The target, a thioesterase superfamily protein from Prevotellaceae: MTDHELKIEYHHSMPIQLRWMDADAFGHVNNTMYFQYYDTAKMDYFRKVCHEITDKYAIVTVHLDANFMHQVYTKDDEVIVRSAITHIGHTSFTFRQELVGKDGEVKCIGETIMVLFDTDKEKTVAFTPEWRVMIERFEGRKL

The starting binder, an antibody Fv: VH: EVQLVESGGVLVKPGGSLKLSCAASGFTFSSYFMSWVRQTPEKRLEWVATIWPNGDRTYYTDDVKGRFTVSRDNARNNLFLQMSHLRSEDTGIYYCSRQNPEGALDFWGRGTTLTVSS VL: DIQMTQSPTSLSVSVGETVTITCRISENIDGMLAWYQQKEGKSPQLLVYAASNLADGVPSRFSGSGSGTQYSLKINSLQSEDFGNYYCQHYELVSSTFGGGTKVEIK

Backbone model:
């Protein structure tokens, strides 16, 4: 991740309810759960921005990077995931996501590169011009 | 720096078996699709096998189905190709390769040479 | 099955000339095409992916173009280090097919 990417303007956010089962014996949310929160938010993003994509195709992670900055505790009950698509390739796209606590503090920054995949045909799926426009319109910039 | 180093290629008689290895370093190995590609003596490139980042799914060219098995050890950053019932047509240089997010092969190892001959 | 025809099979050219290599595919591949360079005694290296995206570190004298069933690699002002073999590839996430290759050699 580069320094200029840390200034992402987020137009999507989703509250995530924290569950007792997400944590260890000390109340720390397991770091692997952050990725599940991110995945939940990705599905919500597409439902709001371009549901046709996830109605038809799987999104497959082909690269993942994350910075774990602060602990999350289940006693906080809720965190917010902010999500943006920062790049659209030919068949790939990049999410940038922040996990934000009640105190407004960023707990984890994630970056995932993903592809659209037709599981029945076992083929990657190229973005249509229409899908690109819908995402760019939502993000307010060319991608 | 990304490095892929293949090993295990030798002279083998037809019908024999062999396991190739590829040691990976300089990147998060477990996050990438990996492929085996071979180069024939005539310099043709042929895709052999692909494996998912977590190792759960594998894919093979038709010529090698049932004879070759690709696997990975993400804890040790190794990719493997187990080969059996080897034929003279399997002779070539075997490359370990990494897929970029679009599916193209952005890094290739140095190759290991397999010769299948009487 | 996808059939790929790469042409020409070989070229004899001088440094400074412009080279064009063509790859034709039996069906529309939606730009899922890469180009590789292999110098004598070395492994292949990615030049272009997604038909026209230059891989990191590749000189700007290389360019890819095309769509549908026909794609081209162009080398403007060929340099001495550019001699070798060139391959096109139709790639998918879980499979691929390579063209037959083009040898580019000094005249």
């Amino acid at each position: 991740m580069t320094d200029h990417e840390l200034k992402i303007e987020y137009h999507h956010s989703m509250p995530i309810q924290l569950r007792w089962m997400d944590a260890d014996a000390f109340g720390h949310v397991n770091n692997t759960m952050y990725f599940q929160y991110y995945d939940t938010a990705k599905m919500d993003y597409f439902r709001k921005v371009c549901h046709e994509i996830t109605d038809k195709y799987a999104i497959v992670t082909v690269h993942l990077d994350a910075n774990f900055m602060h602990q999350v505790y289940t006693k906080d009950d809720e965190v917010i995931v902010r999500s943006a698509i920062t790049h659209i390739g030919h068949t790939s796209f990049t999410f940038r996501q922040e996990l934000v606590g009640k105190d407004g503090e960023v707990k984890c920054i994630g970056e995932t590169i993903m592809v659209l995949f037709d599981t029945d045909k076992e083929k990657t799926v190229a973005f249509t011009p229409e899908w690109r426009v819908m995402i760019e319109r939502f993000e307010g910039r060319k991608l | 720096e990304v490095q892929l180093v293949e090993s295990g290629g030798v002279l083998v008689k037809p019908g024999g078996s062999l396991k190739l290895s590829c040691a990976a370093s300089g990147f998060t190995f477990s996050s990438y699709f990996m492929s085996w590609v071979r180069q024939t003596p005539e310099k043709r490139l042929e895709w052999v096998a692909t494996i998912w980042p977590n190792g759960d799914r594998t894919y093979y060219t038709d010529d090698v189905k049932g004879r070759f098995t690709v696997s990975r050890d993400n804890a040790r950053n190794n990719l493997f190709l187990q080969m059996s019932h080897l034929r003279s047509e399997d002779t070539g240089i075997y490359y370990c390769s990494r897929q970029n997010p679009e599916g193209a092969l952005d890094f290739w190892g140095r190759g290991t040479t397999l010769t299948v001959s009487s | 099955d996808i059939q790929m025809t790469q042409s020409p099979t070989s070229l004899s050219v001088s440094v400074g000339e412009t080279v064009t290599i063509t790859c034709r595919i039996s069906e529309n591949i939606d730009g899922m095409l890469a180009w590789y360079q292999q110098k004598e005694g070395k492994s292949p290296q990615l030049l272009v992916y997604a038909a026209s995206n230059l891989a990191d570190g590749v000189p700007s004298r290389f360019s890819g173009s095309g769509s549908g069933t026909q794609y081209s690699l162009k080398i403007n002002s060929l340099q001495s280090e550019d001699f070798g073999n060139y391959y096109c590839q139709h790639y998918e996430l879980v499979s691929s097919t390579f063209g037959g290759g083009t040898k580019v050699e000094i005249k």

The site lay mostly on the target's strands, taking in Val60 through Ala66, Phe68, Ile113, Val115, Phe117, Glu122 and Thr124, along with Phe35 in a helix and a loop from His90 to Ser92. Numbering is sequential along each chain, without an antibody numbering scheme. All structures and effects on binding described here were computed, and none was measured.

Each variant was built on the best design so far, the incumbent, and compared with it. The first incumbent was the starting Fv, which could not be placed on the target with confidence.

The first variant, light-chain Leu93Trp, enlarged a CDR-L3 residue that had no reliably known partners. Predicted affinity fell. The position of the Fv stayed uncertain, so no contact could account for the loss.

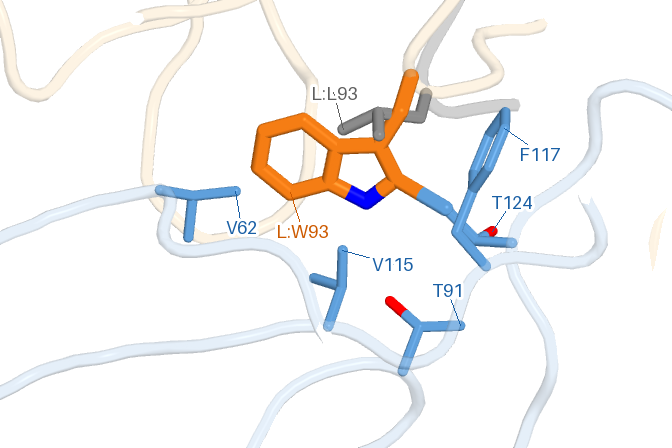
Light-chain Leu93Trp is shown near target Val62, Thr91, Val115, Phe117 and Thr124, with the old side chain gray, the new one orange and target residues blue. These views use one predicted model apiece and draw its polar contacts as dashes; only those that persist from model to model count as bonds in the text.

Heavy-chain Pro101Arg replaced a rigid CDR-H3 residue, its contacts likewise unknown, with a long, positively charged one. This lowered predicted affinity. No trustworthy complex emerged, although removing a proline can in general loosen a loop.

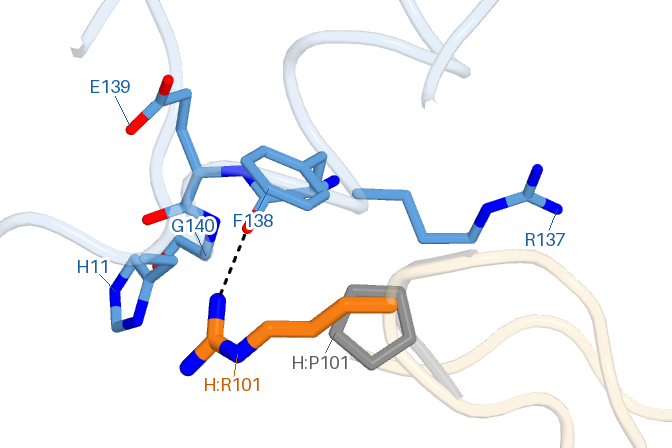
Heavy-chain Pro101Arg is shown near target His11 and Arg137 through Gly140, with the old binder laid onto the new pose.

Heavy-chain Ser31Trp + light-chain Met32Asn made a CDR-H1 residue bulkier and a CDR-L1 residue more polar; neither had established contacts. The pair brought predicted affinity down. Docking remained ambiguous, and the two effects could not be separated.

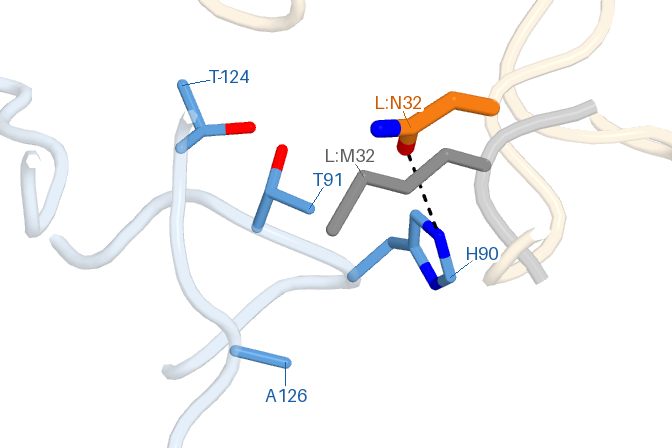
Light-chain Met32Asn is shown with target His90, Thr91, Thr124 and Ala126.

Heavy-chain Glu102Ser removed a negative charge from CDR-H3, at a position with no assigned partner. Predicted affinity dropped, and the model offered no dependable interface from which to explain it.

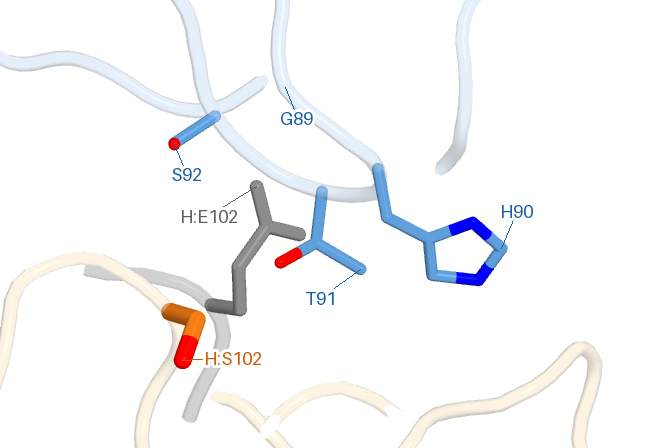
Heavy-chain Glu102Ser is shown with target Gly89, His90, Thr91 and Ser92.

Light-chain Met32Gln + Ala50Leu put an amide in CDR-L1 and a larger hydrophobic group in CDR-L2. What the old residues touched was undetermined. The result was a fall in predicted affinity, with the placement still in doubt and neither mutation individually to blame.

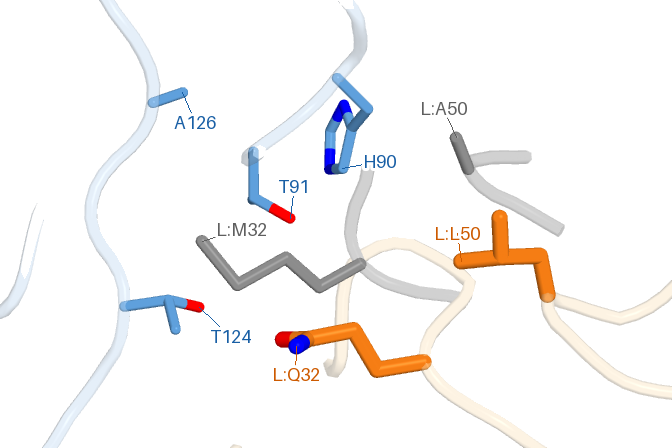
Light-chain Met32Gln + Ala50Leu is shown with target His90, Thr91, Thr124 and Ala126.

Heavy-chain Tyr59Ala + light-chain Glu92Gly cut back side chains in CDR-H2 and CDR-L3, both without known contacts. Predicted affinity declined. Such truncations remove groups that could bind, but without a settled complex the cause remained open.

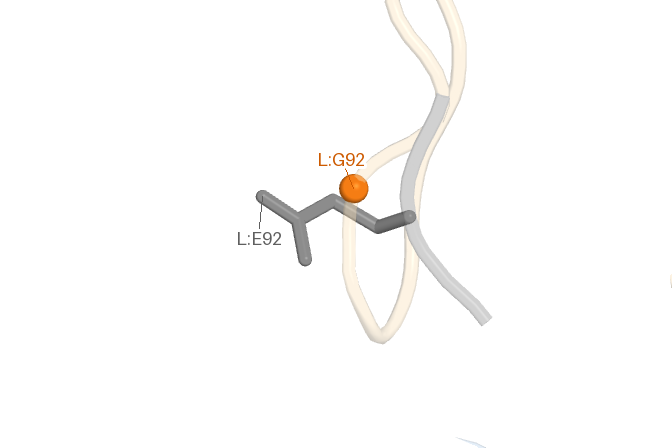
Light-chain Glu92Gly is shown with the old binder laid onto the new pose and no target residue near enough to draw.

Heavy-chain Glu102Asn exchanged the CDR-H3 glutamate, still unplaced, for a shorter, neutral amide. As with serine, predicted affinity fell. Both replacements removed the charge, but neither gave a structure reliable enough to show whether that mattered.

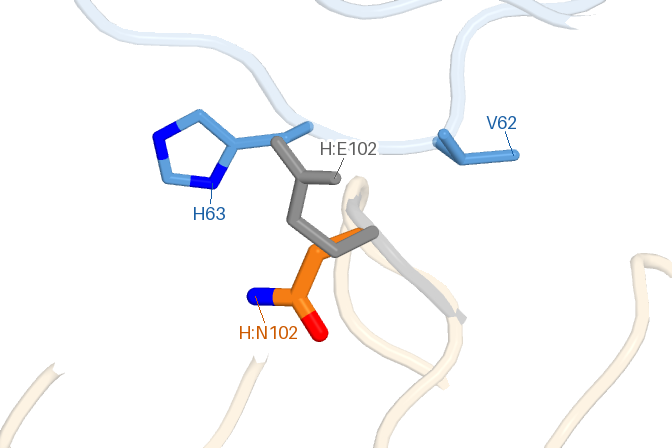
Heavy-chain Glu102Asn is shown near target Val62 and His63, with the old binder laid onto the new pose.

Heavy-chain Pro101Thr substituted a small, branched, polar residue for the proline, whose surroundings were still unresolved. The variant lost predicted affinity and gained no definite position on the target, leaving the starting Fv as the incumbent.

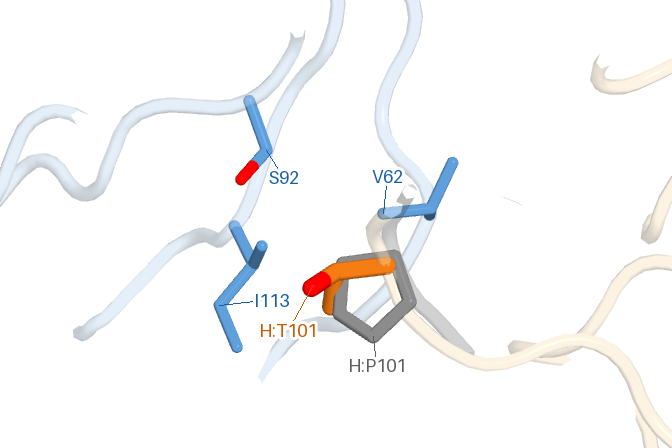
Heavy-chain Pro101Thr is shown with target Val62, Ser92 and Ile113.

Heavy-chain Phe33Leu traded an aromatic ring in CDR-H1, with no identified partner, for a smaller aliphatic group. Predicted affinity rose, and the Fv now docked with confidence. Leu33 rested against target Val62. Leucine may have fitted over this valine where the ring was too bulky, allowing neighboring loops to settle. This variant became the incumbent.

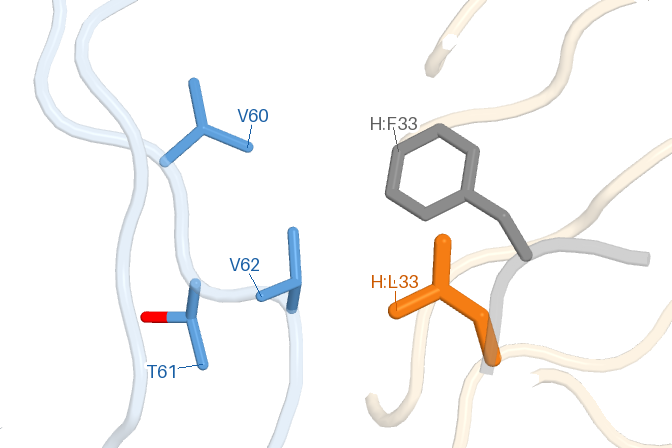
Heavy-chain Phe33Leu is shown with target Val60, Thr61 and Val62.

Heavy-chain Pro101Asp altered a residue that, in the new incumbent, lay against target His63 and Ile113. Predicted affinity fell sharply, and the docking became uncertain again. A carboxylate would probably be costly to bury beside isoleucine, and the loop also lost the constraint of the proline ring.

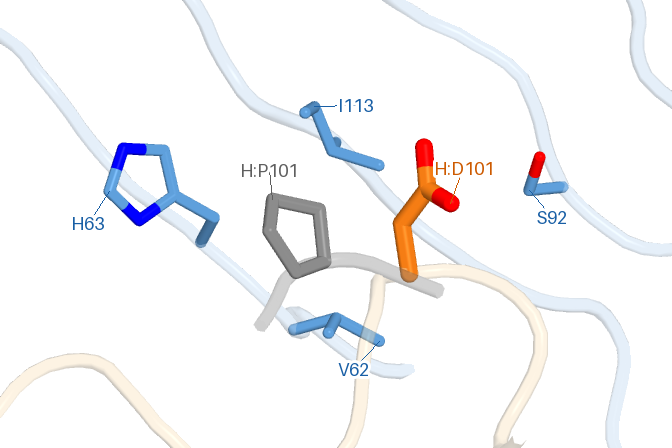
Heavy-chain Pro101Asp is shown with target Val62, His63, Ser92 and Ile113.

Heavy-chain Pro101Ala put a methyl group in place of the same ring facing target His63 and Ile113. Predicted affinity went down, though less steeply, and this variant could not be placed reliably either. Since arginine, threonine, aspartate and alanine had all fallen short, charge alone was an insufficient explanation. Proline's combination of a stiff backbone and a compact nonpolar surface was the likelier requirement.

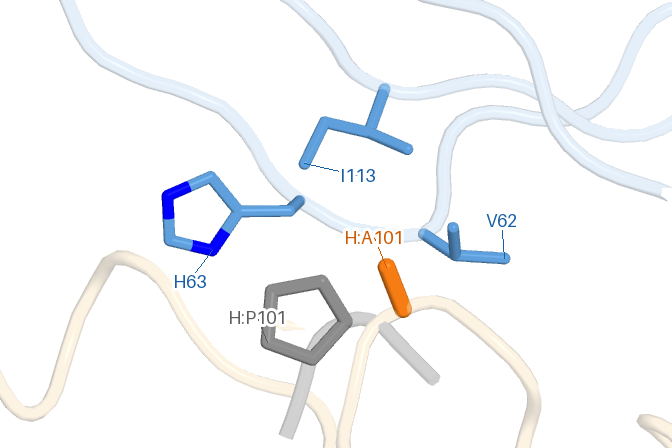
Heavy-chain Pro101Ala is shown with target Val62, His63 and Ile113.

Heavy-chain Ser31Tyr + Pro53Leu changed CDR-H1 and CDR-H2 together. Ser31 had hydrogen-bonded through its backbone to target His63 and Leu64, and through its hydroxyl to the Leu64 backbone; Pro53 had touched Leu64. A large rise in predicted affinity followed. Tyr31 gave up the serine's side-chain bond but kept both backbone bonds and lay against target Phe35, Leu64 and Asp65. Leu53 reached target Thr61 as well as Leu64.

Elsewhere, heavy-chain Trp52 gained contact with target Phe117 and lost a hydrogen bond to the Thr61 backbone. Light-chain Glu92 lost its bond to the backbone of target Thr124, and light-chain Leu93 no longer touched target Val115. Broader packing apparently outweighed these losses, though the credit could not be divided between the two mutations. Both joined Leu33 in the incumbent.

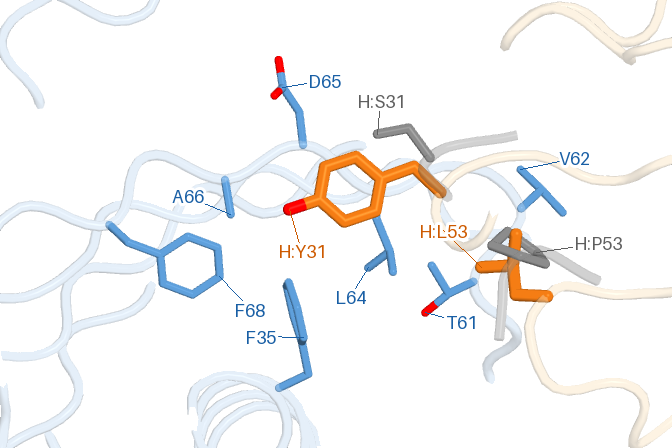
Heavy-chain Ser31Tyr + Pro53Leu is shown with target Phe35, Thr61, Val62, Leu64, Asp65, Ala66 and Phe68.

Light-chain Leu93Trp was then made on this incumbent, in which Leu93 touched target Val62, Phe117 and Thr124. Predicted affinity climbed substantially, and the mutation was kept. Trp93 retained Val62 and Thr124, exchanged Phe117 for Val115, and formed a hydrogen bond to target Thr91. Heavy-chain Trp52 and Leu53 also gained contact with target Val62, and heavy-chain Arg57 with target Val60.

An indole offers a broad nonpolar face and a hydrogen-bond donor, which plausibly suited this patch of valines bordered by threonines. The same mutation had lowered predicted affinity in the starting Fv, suggesting that it helped only once the heavy chain held the binder in place.

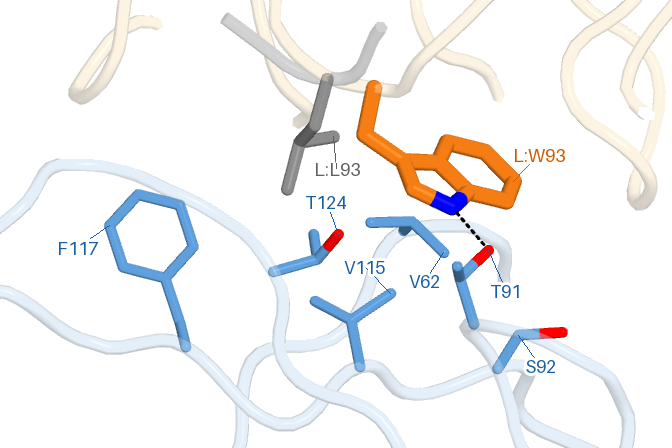
Light-chain Leu93Trp is shown with target Val62, Thr91, Ser92, Val115, Phe117 and Thr124.

Heavy-chain Tyr31Ile replaced the ring that contacted target Phe35, Leu64 and Asp65, at the position whose backbone bonded to His63 and Leu64. The fall in predicted affinity was large. Ile31 touched His63 and Leu64 and kept the backbone bond to His63, but it lost Phe35, Asp65 and the backbone bond to Leu64. Heavy-chain Leu53 also lost contact with target Leu64. Hydrophobicity alone seemed insufficient: the shorter, beta-branched side chain probably lacked the reach of tyrosine and disturbed the backbone pairing. The incumbent kept Tyr31.

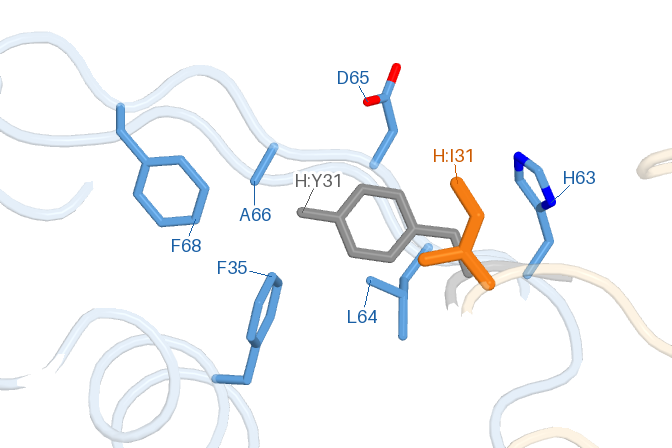
Heavy-chain Tyr31Ile is shown with target Phe35, His63, Leu64, Asp65, Ala66 and Phe68.

The best design overall therefore carried heavy-chain Ser31Tyr + Phe33Leu + Pro53Leu and light-chain Leu93Trp. It had a confidently modelled interface and a predicted affinity far above that of the start.

Its sequence: VH: EVQLVESGGVLVKPGGSLKLSCAASGFTFSYYLMSWVRQTPEKRLEWVATIWLNGDRTYYTDDVKGRFTVSRDNARNNLFLQMSHLRSEDTGIYYCSRQNPEGALDFWGRGTTLTVSS VL: DIQMTQSPTSLSVSVGETVTITCRISENIDGMLAWYQQKEGKSPQLLVYAASNLADGVPSRFSGSGSGTQYSLKINSLQSEDFGNYYCQHYEWVSSTFGGGTKVEIK

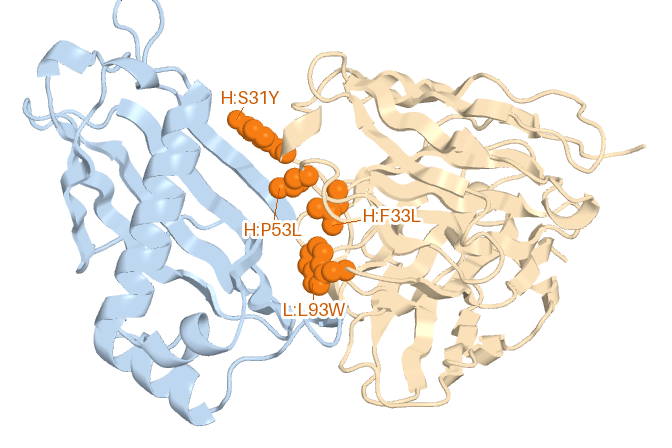
The whole final complex is shown with the target pale blue, the binder pale orange and the side chains that differ from the start as orange spheres.

The predictions favored a binder that covered the target's hydrophobic strand surface, centered on Val62. That valine was shared by heavy-chain Leu33, Trp52 and Leu53 and light-chain Trp93, with the two tryptophans extending over target Val115. Leucine was preferred to phenylalanine at heavy-chain 33. At light-chain 93, a large ring able to hydrogen-bond to target Thr91 was preferred, but only with the heavy-chain mutations present. Heavy-chain 31 did best with tyrosine, which reached target Phe35 while its backbone bonded to His63 and Leu64, and heavy-chain 101 did best with proline against target His63 and Ile113.

Around this core, heavy-chain Tyr59 hydrogen-bonded to target Glu122, light-chain Asp30 and Met32 met target His90, and light-chain Val94 covered target Phe117, although none of these was tested alone. The predictions argued against replacing heavy-chain Pro101, especially with aspartate, and against exchanging heavy-chain Tyr31 for a shorter, branched side chain. They also cautioned against dismissing a mutation that had been judged only in a binder with no settled position on the target.